# Designing a nanobody against the CARD9 CARD domain

The target is the CARD domain of human caspase recruitment domain-containing protein 9.

Target sequence: NDDECWSVLEGFRVTLTSVIDPSRITPYLRQCKVLNPDDEEQVLSDPNLVIRKRKVGVLLDILQRTGHKGYVAFLESLELYYPQLYKKVTGKE

Starting nanobody, numbered sequentially rather than by an antibody scheme: QLQLVESGGGLVQAGGSMRLSCAASRNIDIRRWGWHRQAPGKQRELVAKIIRGTPNYADSVKGRFTISRDNTKNTVYLQMNSLKVEDTAVYYCAARIRYSLRDYWGQGTQVTVSS

The predicted pose of the binder on its target:
Amino acid sequence: NDDECWSVLEGFRVTLTSVIDPSRITPYLRQCKVLNPDDEEQVLSDPNLVIRKRKVGVLLDILQRTGHKGYVAFLESLELYYPQLYKKVTGKE
Amino acid sequence: QLQLVESGGGLVQAGGSMRLSCAASRNIDIRRWGWHRQAPGKQRELVAKIIRGTPNYADSVKGRFTISRDNTKNTVYLQMNSLKVEDTAVYYCAARIRYSLRDYWGQGTQVTVSS
């Protein structure tokens, strides 16, 4: 269920926002069609989002609107670019 | 239904080489291939994986094993060189497809390394 899967990631929010550079993962999320160009621009280029932690927070909020598809795509991006974080969050190698 | 079929296992002497293959039954977007192994009485362990052409290896096999994929054949390979008796195990192919967290597994192929 979509709310339950995203709620699991909420327990890792501090870690996710501290570790992730959103520019490393947004191209993949665009390819998966869970992030559109306007939302990508908001995350990466909005002058009101001056620190990385806020950018990642906005990204997570946007992805939650896509439900399960966004959740899976986000985890796939972690497996590609942040494999240690992927293992911590999922328990999978 | 995605089926994975391993081949290439068998008996080999220590120091020898062997190549495993694993073919997917359908032309499907496989995001990640992996090879795992399970020795008698031990837990299954990841040996090698490949994501977008980037391989990763368990420390115990680095420098001896090479994973590669051929996207035109929906096939992944494991080249195993300098084999040791402790490499004896059933080797399983695994695949993850895009947009799914599910692992698909082959039935396994036995590799036996004799001294």
């Amino acid at each position: 269920n979509d709310d339950e899967c995203w709620s699991v990631l909420e327990g890792f929010r501090v870690t996710l926002t501290s570790v992730i550079d959103p520019s490393r993962i947004t191209p993949y999320l665009r390819q998966c069609k869970v992030l559109n160009p306007d939302d990508e621009e908001q995350v990466l280029s909005d002058p009101n989002l001056v620190i990385r932690k806020r950018k990642v927070g906005v990204l997570l909020d946007i992805l939650q609107r896509t439900g399960h598809k966004g959740y899976v795509a986000f985890l796939e991006s972690l497996e590609l670019y942040y494999p240690q974080l992927y293992k911590k969050v999922t328990g999978k190698e | 239904q995605l089926q994975l079929v391993e081949s290439g296992g068998g008996l080999v002497q220590a120091g020898g080489s062997m190549r495993l293959s694993c073919a997917a039954s359908r032309n499907i977007d496989i995001r990640r291939w992996g090879w795992h192994r399970q020795a008698p009485g031990k837990q299954r362990e990841l040996v090698a994986k490949i994501i977008r052409g980037t391989p990763n290896y368990a420390d115990s096999v680095k420098g001896r094993f090479t994973i590669s994929r051929d996207n035109t054949k929906n096939t992944v390979y494991l080249q195993m060189n300098s084999l040791k008796v402790e490499d004896t195990a059933v080797y399983y192919c695994a695949a993850r497809i895009r947009y799914s967290l599910r692992d698909y597994w082959g039935q396994g192929t036995q590799v036996t390394v004799s001294s």

All structures and outcomes here come from computation, not from laboratory measurement.

## The binder's loops around target Glu79

Q: What affinity change is expected from mutating binder Arg31 to Phe and Arg98 to Gly together?

A: A predicted decrease, so the starting design remains the parent sequence, on which each new variant is built. Arg31, in CDR1, forms salt bridges with target Glu76 and Glu79, while Arg98, in CDR3, has no stable partner. Phenylalanine cannot pair with those acids, but the variant cannot be placed reliably on the target, and neither mutation can be blamed individually.

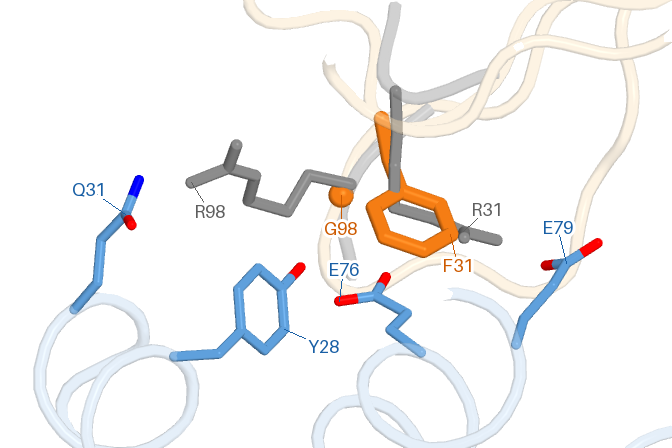
Binder Arg31 to Phe and Arg98 to Gly, with old side chains in gray, new ones in orange, and target Tyr28, Gln31, Glu76 and Glu79 in blue. In every panel, a dashed line is a polar contact in that particular model; only those that persist from model to model count as bonds in the text.

Q: If you try Asn56 to Phe in the binder's CDR2, what outcome do you anticipate?

A: An improvement in predicted binding, and Phe56 joins the parent sequence. Asparagine makes no lasting contact, whereas the ring grazes target Glu79 and Leu80. Binder Tyr99 also gains a hydrogen bond to the backbone of target Cys32. With so little direct contact, the benefit may be partly indirect.

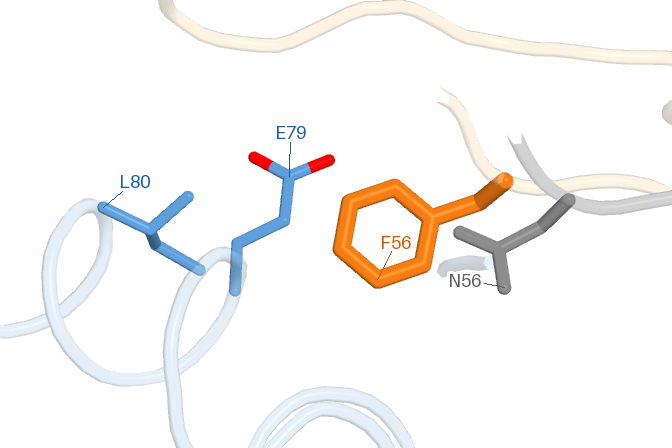
Binder Asn56 to Phe, with target Glu79 and Leu80.

Q: Is binder Arg96 to Glu, in CDR3, tolerated without loss of affinity?

A: Yes, modelled affinity is about unchanged, and the parent sequence keeps Arg96. Arginine pairs with target Glu79 and hydrogen-bonds to target Tyr86, but lies near the positive target Lys92. Glutamate pairs with that lysine instead. Binder Arg31 and Arg32 take over bonding to Tyr86, while binder Tyr99 loses its contacts and Arg32 its bond to target Glu93. Gains and losses plausibly cancel.

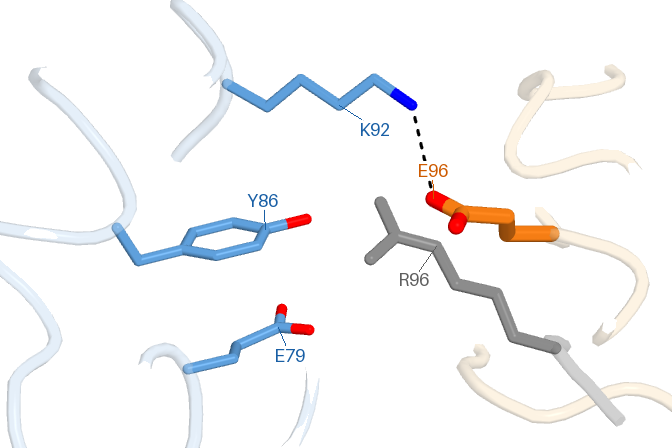
Binder Arg96 to Glu, with target Glu79, Tyr86 and Lys92.

Q: Binder Arg32 to Lys, in CDR1, would impair recognition of the target. True?

A: True, recognition is predicted to suffer, so Arg32 stays. Lysine preserves the salt bridge with target Glu79 but drops the hydrogen bond to the backbone of target Glu93. Binder Leu46 also loses contact with Glu93. Arginine's broad, branched tip probably serves both partners in a way that lysine's amine cannot.

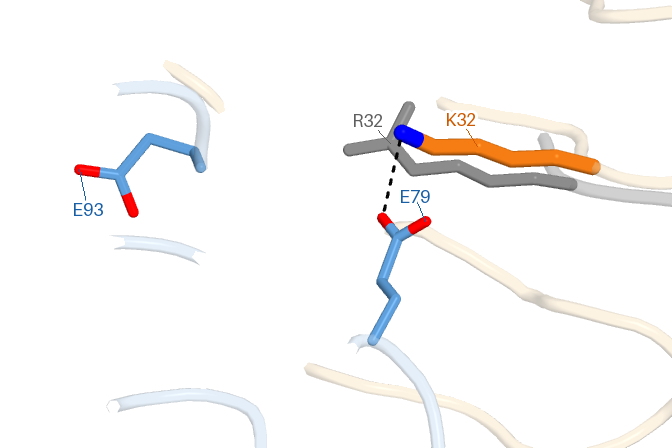
Binder Arg32 to Lys, with target Glu79 and Glu93.

## CDR2 and CDR3 along the target's helices

Q: How is affinity expected to respond to binder Ile51 to Leu plus Arg52 to Met?

A: With a large predicted increase, and both CDR2 mutations enter the parent sequence. Leu51 rests against target Glu79 and Leu80, as isoleucine does, and also reaches target Glu76. Met52 keeps arginine's contact with target Tyr28 without carrying a charge. Binder Thr54 settles onto Leu80, although binder Arg96 loses its salt bridge to Glu79. A closer fit is a reasonable explanation, but the credit cannot be divided here.

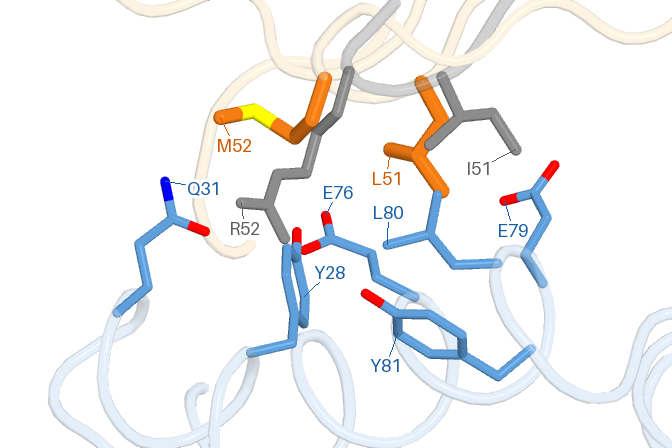
Binder Ile51 to Leu and Arg52 to Met, with target Tyr28, Glu76, Glu79 and Leu80 among the residues drawn.

Q: What would you anticipate from binder Leu51 to Ile combined with Tyr99 to Phe?

A: A steep decline in predicted binding, so neither is kept. Ile51 no longer reaches target Glu76. In CDR3, Phe99 lies against target Cys32 and Lys69 but, lacking a hydroxyl, loses tyrosine's hydrogen bond to the Cys32 backbone. Binder Arg32 also gives up its packing against target Glu79 and its bond to target Glu93. Either mutation could be responsible.

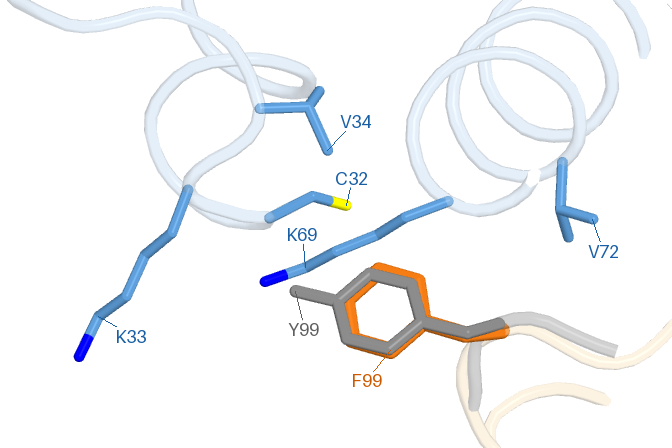
Binder Tyr99 to Phe, with target Cys32, Lys33, Val34, Lys69 and Val72.

Q: Can the binder accept Thr54 to Val, in CDR2, without losing affinity?

A: Yes, computed affinity holds about level, and the parent sequence retains Thr54. These similarly shaped side chains both sit against target Leu80, suggesting that threonine's hydroxyl is dispensable. A salt bridge appears between binder Arg31 and target Glu76, with no evident net benefit.

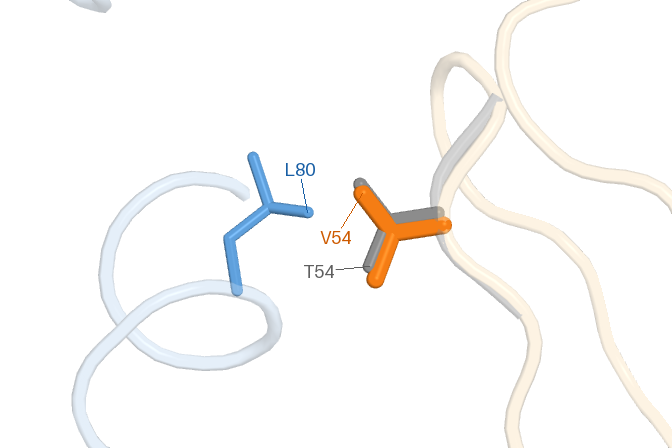
Binder Thr54 to Val, with target Leu80.

Q: True or false: binder Arg98 to His would impair recognition?

A: True, predicted recognition weakens, and Arg98 stays. Arginine only brushes target Gln31, Cys32 and Lys33, and histidine finds no consistent contact. Nearby, binder Tyr99 switches its hydrogen bond from target Cys32 to target Lys69, and binder Leu101 leaves target Leu75. Arg98 may therefore help position the rest of CDR3.

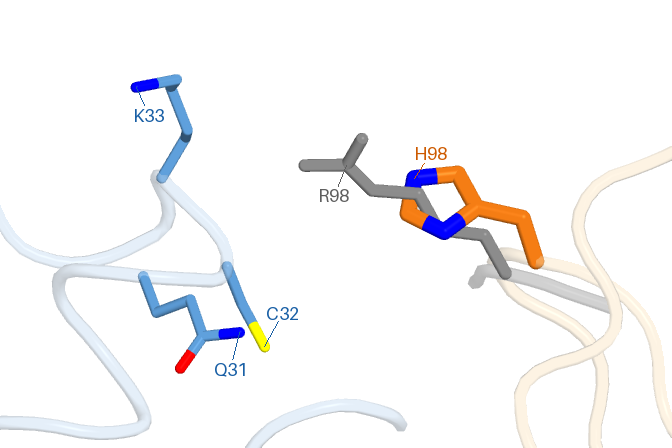
Binder Arg98 to His, with target Gln31, Cys32 and Lys33.

Q: What is the expected affinity change for the binder variant with Leu51 to Ile and Tyr99 to Gly?

A: A predicted decrease, leaving the parent sequence as it is. Ile51 again misses target Glu76, and binder Arg32 and Lys49 stop packing against target Glu79. Gly99 forfeits tyrosine's contacts with target Cys32 and Lys69, but its backbone hydrogen-bonds to Glu76. That bond, with new salt bridges from binder Arg31, may explain why this variant suffers less than its Phe99 counterpart.

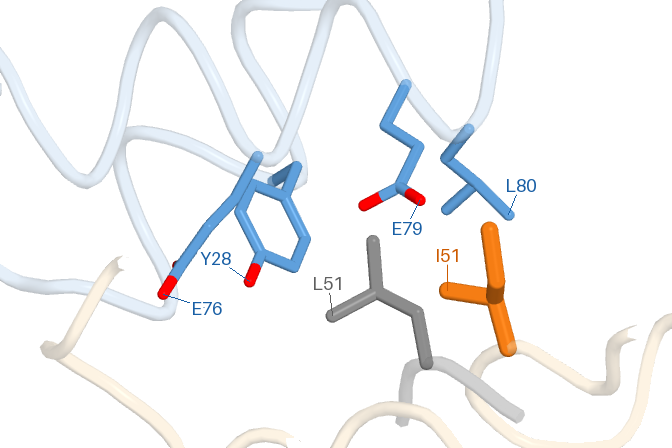
Binder Leu51 to Ile, with target Tyr28, Glu76, Glu79 and Leu80.

## CDR3 beside target His68 to Leu75

Q: If you mutate binder Leu101 to Asp, what happens to binding?

A: Essentially no change is predicted, and Leu101 stays. Leucine nestles against a hydrophobic patch of target Tyr71, Val72 and Leu75, while aspartate merely skims target His68, Tyr71, Val72 and Lys92. Such lost packing would usually be costly. Attraction to Lys92 and a new salt bridge from binder Arg31 to target Glu76 may compensate.

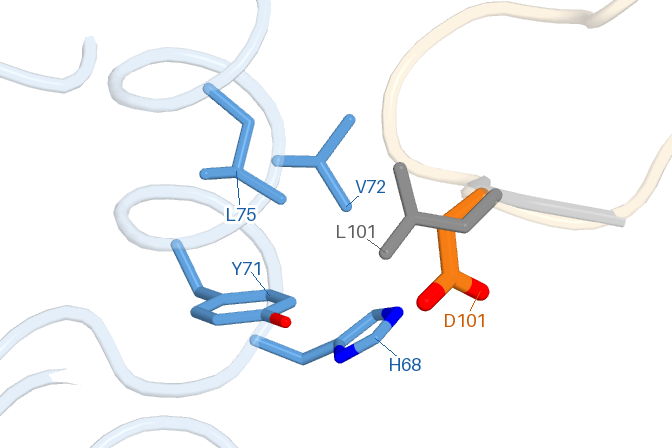
Binder Leu101 to Asp, with target His68, Tyr71, Val72 and Leu75.

Q: Is binder Ser100 to Arg tolerated without loss of affinity?

A: No, modelled affinity falls sharply, so Ser100 stays. Serine lightly touches target His68 and Val72, and arginine only the latter. Elsewhere, binder Arg96 gains salt bridges, but binder Leu51 leaves target Glu76, and binder Arg32 loses its packing against target Glu79 and its bond to target Glu93. The bulky, charged replacement seems to shift how the whole binder sits.

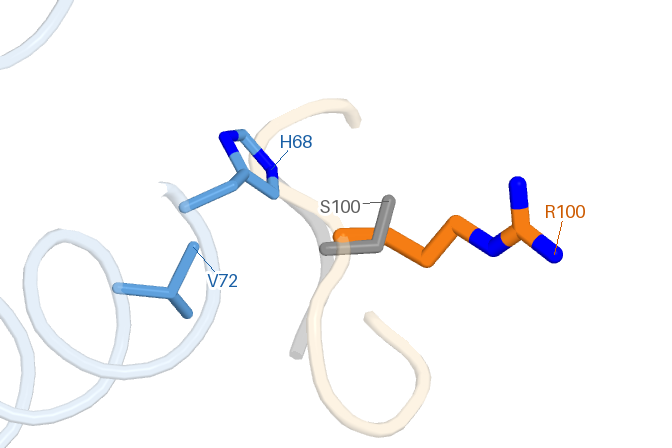
Binder Ser100 to Arg, with target His68 and Val72.

Q: Binder Tyr99 to Glu would impair recognition of the target. True?

A: True, the predicted impairment is severe, and Tyr99 stays. Glutamate still lies against target Lys69 but forms no salt bridge with it. Its backbone bonds to target His68, while the bond to target Cys32 disappears, as does binder Arg32's packing against target Glu79. A complementary charge apparently cannot replace tyrosine's ring and hydroxyl.

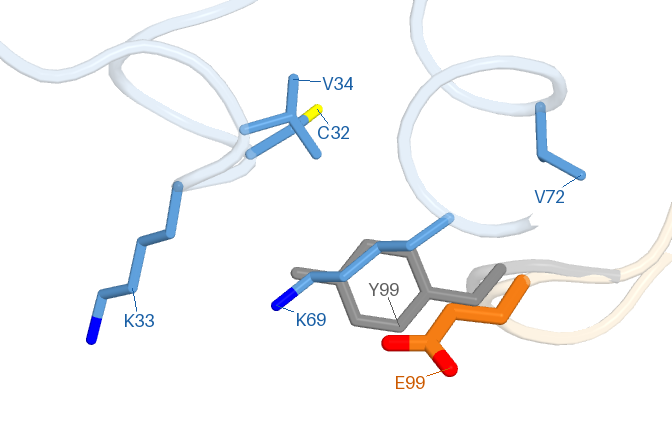
Binder Tyr99 to Glu, with target Cys32, Lys33, Val34, Lys69 and Val72.

Q: What affinity change do you expect from binder Tyr99 to Ala together with Ser100 to Glu?

A: A large computed decrease, and neither mutation is kept. Ala99 touches target Val72 and bonds through its backbone to target His68, abandoning tyrosine's partners. Glu100, like serine, makes only glancing contact. Binder Leu101 lifts off target Tyr71 and Val72, and binder Arg32 again loses packing against target Glu79. Removing tyrosine probably contributes, though this pair does not isolate its effect.

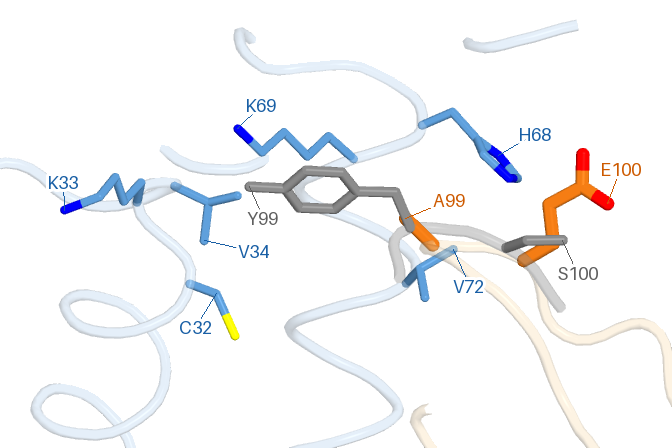
Binder Tyr99 to Ala and Ser100 to Glu, with target Cys32, Lys33, Val34, His68, Lys69 and Val72.

## CDR2 at the edge of the interface

Q: If you try Gly53 to Glu in the binder, what outcome do you anticipate?

A: An improvement in predicted binding, and Glu53 enters the parent sequence. Neither residue engages the target consistently, and no contacts change elsewhere, so the contacts do not explain the gain. Replacing flexible glycine might steady the loop, but that is conjecture.

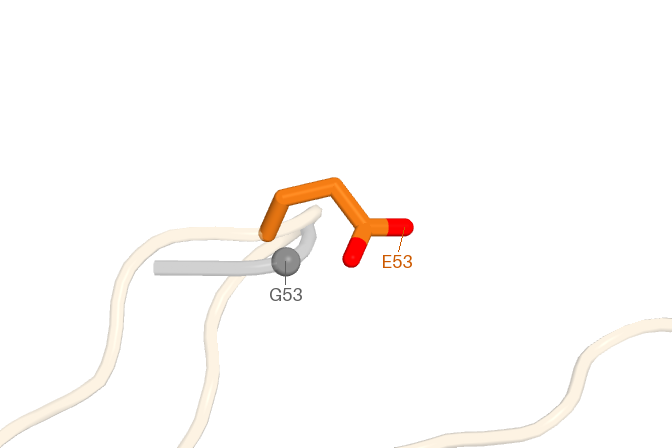
Binder Gly53 to Glu, with no target residue near enough to draw.

## The interface as a whole

The best design carries Ile51 to Leu, Arg52 to Met, Gly53 to Glu and Asn56 to Phe. Its interface is confidently modelled, and it is predicted to bind far better than the starting nanobody.

Final sequence: QLQLVESGGGLVQAGGSMRLSCAASRNIDIRRWGWHRQAPGKQRELVAKILMETPFYADSVKGRFTISRDNTKNTVYLQMNSLKVEDTAVYYCAARIRYSLRDYWGQGTQVTVSS

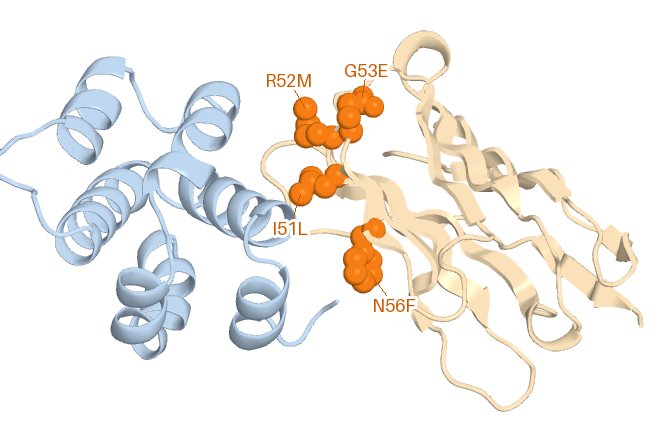
The final complex, with the target in pale blue, the binder in pale orange and the side chains that differ from the start as orange spheres.

Around target Glu79, the predictions favor positive side chains that also reach the backbone of target Glu93, as binder Arg32 and Lys49 do. Position 32 prefers arginine to lysine. In CDR2, they favor largely nonpolar packing: the pair of Leu51 across target Glu76, Glu79 and Leu80 and Met52 against target Tyr28, with threonine or valine at binder position 54. Binder Phe56 and Glu53 help despite little or no direct contact.

In CDR3, the predictions favor Tyr99 spanning target Cys32 and Lys69, flanked by binder Arg98 and a small Ser100. Binder positions 96 and 101 are more forgiving, each accepting an acid. The changes they disfavor are histidine at 98, replacement of Tyr99, arginine at 100, and the joint loss of Arg31 and Arg98. Extra salt bridges are an unreliable guide, since several variants gain them yet fare worse while loosening binder Arg32's fit against target Glu79.